Mutating an antibody Fv against uteroglobin

The target is simian uteroglobin: MFMHPGASAEICPSFLEVIKTLFMGTPSNYEAAMEPFSPDQDMSEAGAQLKMMVDTLPQKARDSIMKLLEKIIKSSLCN

The starting Fv, with heavy chain (HC) and light chain (LC) each numbered sequentially: VH: QVQLVQSGAEVKKPGASVKVSCKASGYTFTYSFIHWVRQAPGQGLEYMGWIIDDSGRTNYAQKFQGRVTMTRDTSISTVYMEVRRLRSDDTAVYYCATDYYGNIVWGQGTLVTVSS VL: DIVMTQSPSSLSASVGDRVTITCRASQNVYKYLHWYQHEPGKAPKLLIYAANNRAGGVTSRFSGSGSGTDFTLTISTLQPEDFATYYCLQIYRYPYTFGGGTKVDIK

Predicted starting complex, target first:
């Protein structure tokens, strides 16, 4: 998979993994994606609560948010 | 569409190693978990662990710690799973699988036979 | 590790029967449970994801229910092609763990 160089170079890959797992992953995927950022206990608990709330969203809504993320990454406003 | 294609069947002797490949295509993003699962003859499905295809970070189920190594080559979108010091009870069909946008896609499976 | 206890381990049923398979988790897995159909020599096929959602292309005679620790897969009208082994899988905590499987034999 190849993204245009400017967008890929400017966006933290580890942050994209956090966002991807938040909407499309399991709770364990999300925890694993967060691990490199060394969250403290309050951050981890807040993240877990957010993940569970996101998982109550319909699949269509989660799919749509991920499509929006792709548009944002490619936007001239972010490049 | 995400597709996973695995390497072909292997026959090994006890004490040897085997390395199974899993090539992915159809990704929009490359930051996916690739999971490995096996099934021995007459047994149920057994989870082995995961690798993140882009970063190479891994996590292994306790049973496989120390004998299993997962690696990747991002230039060809391929992950590898290696089992060392093979025993006869490692005879199984080995599967890779990915979590892609809430759908799980499985490879076709690779039979590894360990026999004297 | 979260232990998934699946029952029955096997069953025999006739075409047209309603089949019920259960899975119990040793701790709360919320709705993070999948159901798979598996035929030897083939990759597992996802039937139900997140406890009660049918995967794409899966016929409506398959349904899932439950949350927390108790989950059920139902086949409303068993067909000849449903002869397979069925597995639950919890995806809440690593390591992910499968149930022991339920082999469905057609009488």
């Amino acid at each position: 998979m190849f993204m245009h160089p400017g967008a890929s170079a400017e966006i933290c890959p580890s942050f994209l993994e956090v966002i991807k797992t938040l909407f499309m992953g399991t709770p364990s995927n999300y925890e694993a994606a967060m691990e490199p950022f060394s969250p403290d206990q309050d951050m981890s608990e807040a993240g877990a609560q957010l993940k569970m709330m996101v998982d109550t969203l319909p699949q269509k809504a989660r799919d749509s948010i991920m499509k929006l993320l792709e548009k944002i990454i490619k936007s001239s406003l972010c490049n | 569409q995400v597709q996973l294609v695995q390497s072909g069947a292997e026959v090994k002797k006890p004490g040897a190693s085997v390395k199974v490949s899993c090539k992915a295509s159809g990704y929009t993003f490359t930051y996916s978990f690739i999971h490995w699962v096996r099934q021995a003859p007459g047994q149920g499905l057994e989870y082995m662990g995961w690798i993140i295809d882009d970063s190479g970070r891994t996590n292994y189920a306790q049973k496989f710690q120390g004998r299993v190594t997962m690696t990747r080559d991002t230039s060809i979108s391929t992950v590898y799973m290696e089992v060392r010091r093979l025993r006869s009870d490692d005879t199984a069909v080995y599967y890779c699988a990915t979590d892609y946008y809430g759908n799980i896609v499985w490879g076709q499976g690779t039979l590894v036979t360990v026999s004297s | 590790d979260i232990v998934m206890t699946q029952s029955p381990s096997s069953l025999s049923a006739s075409v047209g029967d309603r089949v019920t398979i259960t899975c119990r988790a040793s701790q709360n897995v919320y709705k993070y449970l999948h159901w798979y159909q598996h035929e030897p020599g083939k990759a597992p096929k996802l039937l139900i994801y997140a406890a009660n959602n049918r995967a794409g292309g899966v016929t409506s005679r398959f349904s899932g229910s439950g949350s927390g620790t108790d989950f059920t897969l139902t086949i409303s009208t068993l067909q000849p092609e449903d002869f397979a082994t069925y597995y639950c899988l919890q995806i809440y905590r690593y390591p992910y763990t499968f149930g022991g499987g339920t082999k469905v034999d057609i009488k």

Every structure and outcome here comes from model predictions, not from experiments.

1. LC Y49 grazes target Q59, while LC Y94 hydrogen-bonds to target S28 and N29. Would ordering LC Y49->W/LC Y94->R give us a better binder? Result: No, a much worse one is predicted. The mutant has no reliable pose, so its contacts are unknown. The starting design remains the running best.

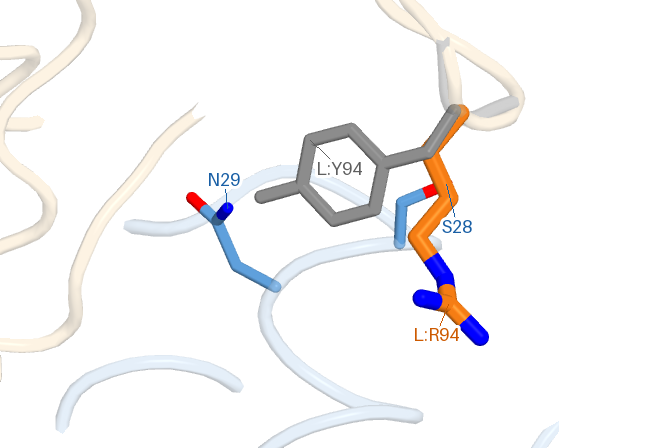
LC Y94->R overlaid on the starting pose by target S28 and N29, with the old side chain gray, the new one orange and the target blue. Dashes in these pictures mark polar contacts in a single prediction; the text follows the consensus of the predictions, so the two can differ.

2. HC F29 rests against target M66, E70 and I73; LC Y92 contacts target P27 and S28. How does HC F29->P/LC Y92->G affect the favourability of binding? Result: It is predicted to go down. The pose is uncertain, but losing two aromatic rings plausibly costs packing.

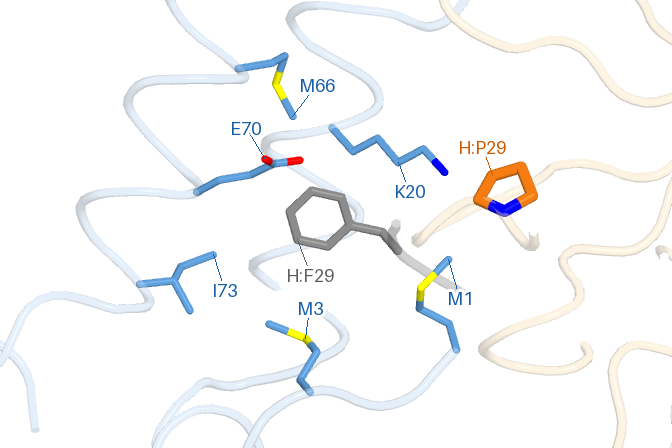
HC F29->P overlaid on the starting pose near target M66, E70 and I73.

3. HC R57 forms a salt bridge with target E35, LC Y32 hydrogen-bonds to target D55, and LC Y32 and Y92 both lie against target P27. Is HC R57->K/LC Y32->H/LC Y92->L expected to increase affinity? Result: No; a large decrease is expected. No dependable pose emerges, though the smaller replacements may cover the proline poorly.

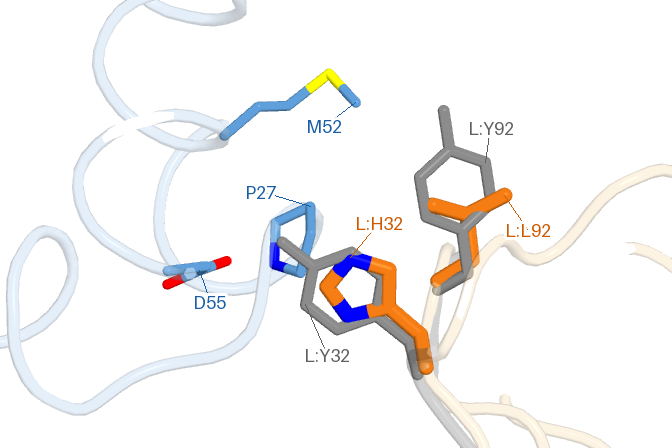
LC Y32->H/LC Y92->L overlaid on the starting pose by target P27, M52 and D55.

4. HC F33 packs against target T21, N29 and A32, HC I104 has no stable contact, and LC R93 pairs with target E31. Would HC F33->Y/HC I104->L/LC R93->K be worth ordering? Result: Yes, a much better binder is predicted, and it becomes the running best. HC Y33 keeps the packing and adds hydrogen bonds to target E17 and the backbone of N29 and A33. LC K93 keeps the salt bridge and gains a backbone hydrogen bond with target S28, while HC R57 switches from target E35 to E17. The added hydroxyl probably suits these polar surroundings, but it is not tested alone.

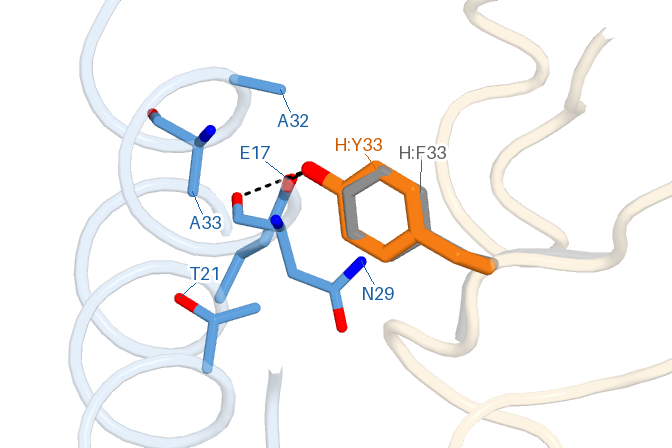
HC F33->Y with target E17, T21, N29, A32 and A33.

5. HC D54 has no lasting contact, HC G102 skims target M24, G25 and T26, and LC Y94 engages target S28, N29 and A32. What does HC D54->A/HC G102->A/LC Y94->R do to the favourability of binding? Result: It drops sharply in the prediction. As in mutant 1, the pose is unreliable, which casts suspicion on their shared arginine.

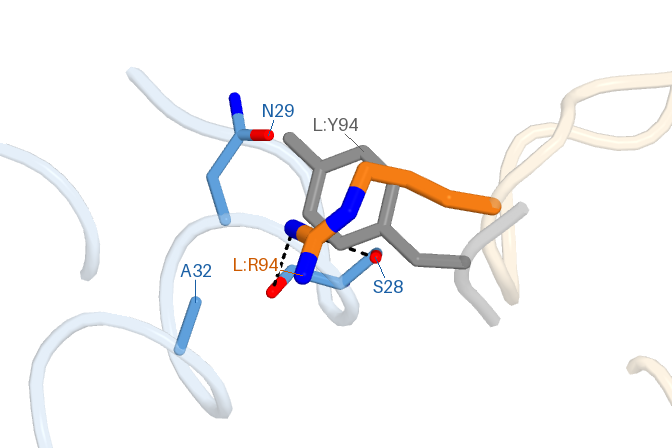
LC Y94->R beside target S28, N29 and A32.

6. HC Y33 and LC Y94 both pack and hydrogen-bond at target N29. Should we expect higher affinity from HC Y33->L/LC Y94->T? Result: No; a large decrease is expected. HC L33 only packs against target N29, LC T94 hardly reaches target S28, and LC I91 and K93 lose their hydrogen bonds to that serine. The shorter side chains seem unable to sustain the network.

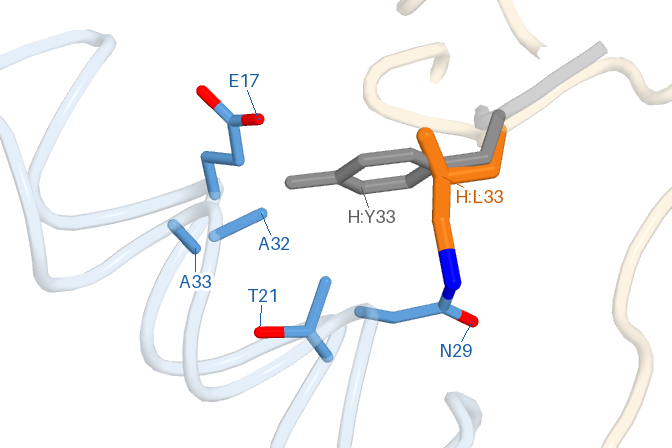
HC Y33->L with target E17, T21, N29 and A32.

7. HC T30 hydrogen-bonds to target K20 through the backbone, and HC S32 bonds to the same lysine. Would ordering HC T30->A/HC S32->N give us a better binder? Result: Yes, a better one is predicted, and it is the new running best. HC N32 keeps its bond, while HC A30 only brushes the lysine. A few contacts disappear elsewhere, so the contacts do not explain the gain.

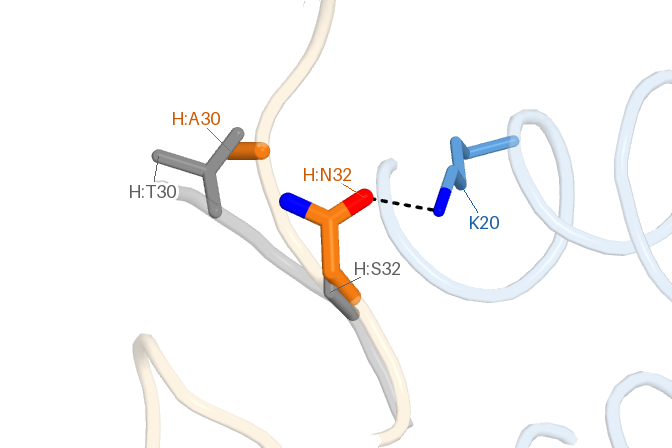
HC T30->A/HC S32->N beside target K20.

8. HC F29 packs against target K20, M24, M66 and E70; HC Y31 covers target P13, L16 and E17; LC Y92 contacts target P27 and S28. How does binding respond to HC F29->I/HC Y31->G/LC Y92->T? Result: Its predicted favourability goes down. HC I29 and G31 reach only target K20, and LC T92 keeps a backbone bond with target S28 but leaves P27. Lost aromatic packing is the likely cost.

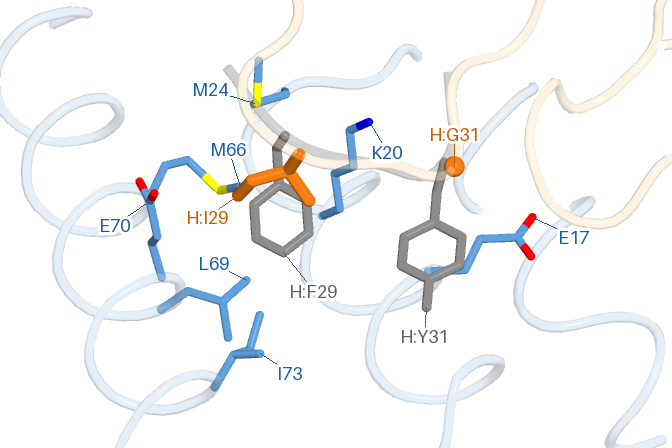
HC F29->I/HC Y31->G with target E17, K20, M24, M66 and E70.

9. HC I52 grazes target E17, HC Y101 spans target F23, M24, Q59, R62 and D63, and LC Y30 rests on target M52. Is HC I52->N/HC Y101->H/LC Y30->T expected to raise affinity? Result: No; a steep fall is expected. HC N52 gains a hydrogen bond to target E17, but HC H101 contacts only target Q59 and LC T30 scarcely meets target M52. The new bond apparently cannot repay the lost packing.

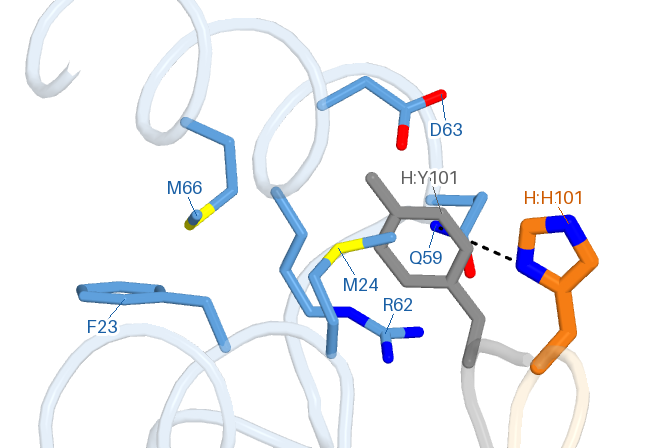
HC Y101->H with target F23, M24, Q59, R62 and D63.

10. HC D99 touches target T26 and hydrogen-bonds to N29; LC Y92 lies on target P27 and makes backbone bonds with S28. Would HC D99->E/LC Y92->P be a better binder to order? Result: No, it is predicted to be far worse. HC E99 preserves the contacts, but LC P92 loses the packing and the backbone-to-backbone bond. Proline lacks an amide hydrogen, which may account for that bond's loss.

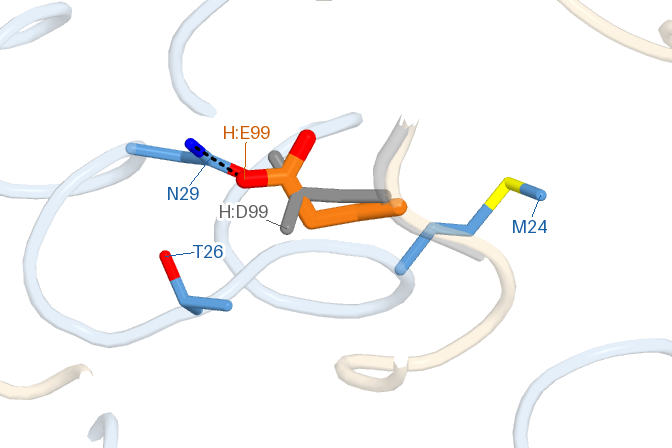
HC D99->E with target M24, T26 and N29.

11. HC Y33 hydrogen-bonds to target E17 and the N29 backbone; HC R57 pairs with target E17 and bonds to the A32 backbone. How is the favourability of binding affected by HC Y33->F/HC R57->L? Result: It goes down greatly in the model. HC F33 still packs but makes no hydrogen bonds, and HC L57 has no stable contact. Target E17 loses both partners, suggesting that greasy side chains are not enough here.

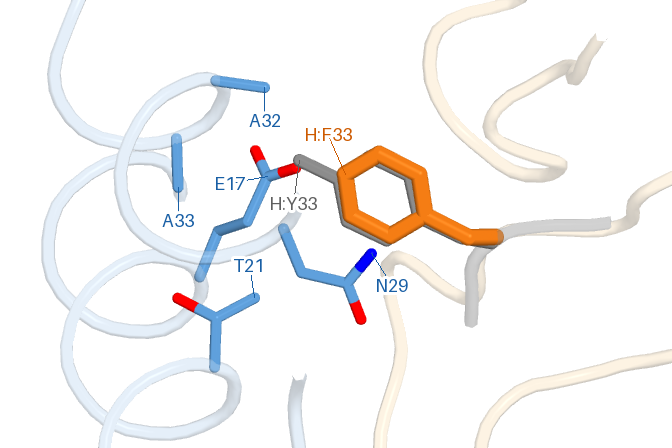
HC Y33->F with target E17, T21, N29 and A32.

12. HC Y100 packs against target M24, HC G102 skims target M24 to T26, and LC Y96 hydrogen-bonds to target T26 and N29. Is an affinity gain expected from HC Y100->M/HC G102->A/LC Y96->H? Result: No; a large loss is expected. HC M100 and A102 make little or no contact, and LC H96 bonds to target S28 instead. LC Y92 and K93 each lose a bond to that serine, so the loop may sit less well.

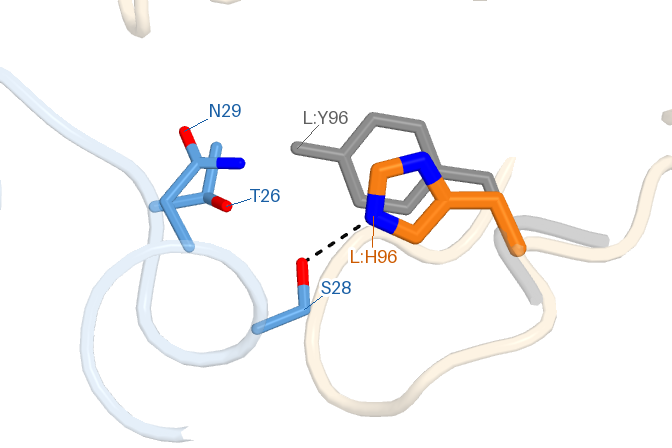
LC Y96->H with target T26, S28 and N29.

13. HC Y101 bridges target F23 and M24 to Q59, R62 and D63; LC Y94 engages target S28, N29 and A32. Would ordering HC Y101->G/LC Y94->F improve our binder? Result: No, a much worse one is predicted. HC G101 makes just a backbone bond with target R62, and LC F94 only grazes target S28. Position 94 may need its hydroxyl, though removing the HC ring could itself explain the loss.

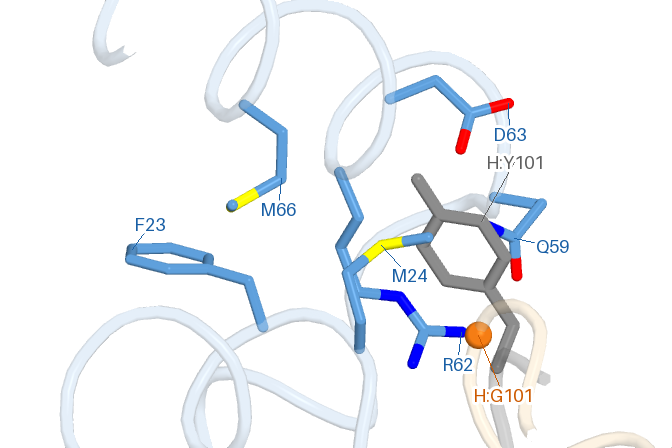
HC Y101->G with target F23, M24, Q59, R62 and D63.

14. HC I52 grazes target E17, while HC N103 and LC R54 have no lasting contacts. What happens to the favourability of binding with HC I52->V/HC N103->I/LC R54->L? Result: It is predicted to go up, making this the running best. The replacements contact no more than before, yet HC Y33 gains packing against target E17 and T21, and LC Y94 against target N29. Any benefit is probably indirect.

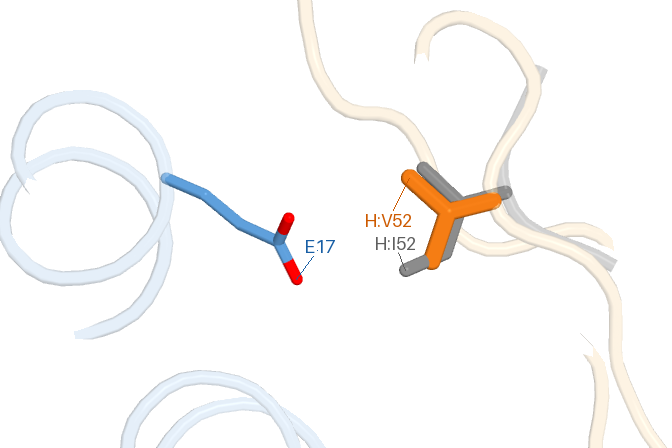
HC I52->V beside target E17.

15. HC V52 sits lightly by target E17; HC Y101 packs widely and hydrogen-bonds to target M24 and D63. Is HC V52->R/HC Y101->D expected to increase affinity? Result: No; a large decrease is expected. The pose is uncertain, but aspartate would remove the ring and could repel target D63.

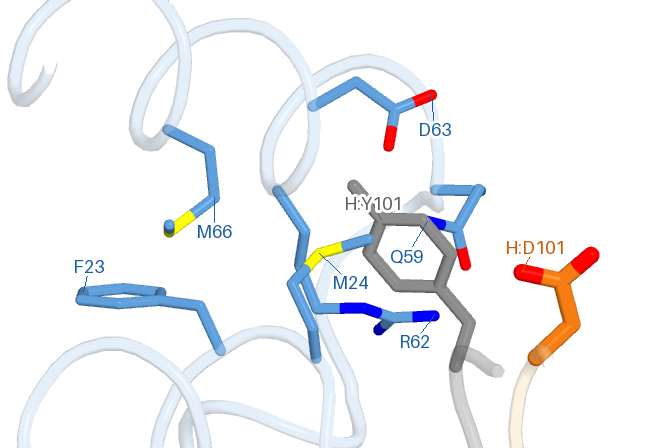
HC Y101->D with target F23, M24, R62 and D63.

16. HC Y31 covers target P13, L16 and E17, and LC Y94 engages target S28, N29 and A32. Would ordering HC Y31->E/LC Y94->L give us a better binder? Result: No, a far worse one is predicted. HC E31 puts a negative charge beside target E17, and LC L94 merely packs against target S28. Repulsion and lost hydrogen bonds probably both contribute.

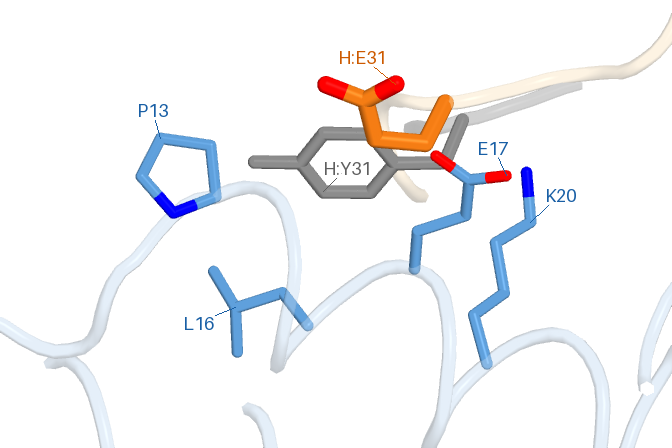
HC Y31->E with target P13, L16, E17 and K20.

The overall best is mutant 14, which carries HC T30->A/S32->N/F33->Y/I52->V/N103->I/I104->L and LC R54->L/R93->K. It is predicted to bind far better than the start, with a confidently modelled interface: VH: QVQLVQSGAEVKKPGASVKVSCKASGYTFAYNYIHWVRQAPGQGLEYMGWIVDDSGRTNYAQKFQGRVTMTRDTSISTVYMEVRRLRSDDTAVYYCATDYYGILVWGQGTLVTVSS VL: DIVMTQSPSSLSASVGDRVTITCRASQNVYKYLHWYQHEPGKAPKLLIYAANNLAGGVTSRFSGSGSGTDFTLTISTLQPEDFATYYCLQIYKYPYTFGGGTKVDIK

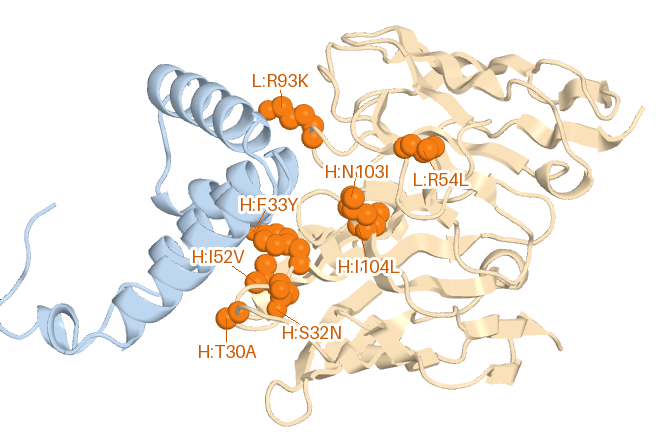
The final complex, with the target pale blue, the binder pale orange and side chains that differ from the start as orange spheres.

What does uteroglobin want from a binder? No mutation is tested alone, so the lessons are inferences. The predictions favor tyrosines that both pack and hydrogen-bond: HC Y33 between target E17 and N29, HC Y101 across target F23, M24 and Q59 to D63, and LC Y94 and Y96 around target T26 to N29. They also favor keeping aromatic rings at HC F29 against target M66, L69 and I73, HC Y31 against target P13 and L16, and LC Y30, Y32 and Y92 around target M52 and P27.

Among polar contacts, they favor positive charges at HC 57 and LC 93 for target E17 and E31, hydrogen-bonding partners at HC 32 and 99 for target K20 and N29, and an intact LC 91 to 94 backbone along target S28. They argue against shrinking the contact rings, removing the hydroxyl at HC 33 or LC 94, or placing acids beside target E17 or D63.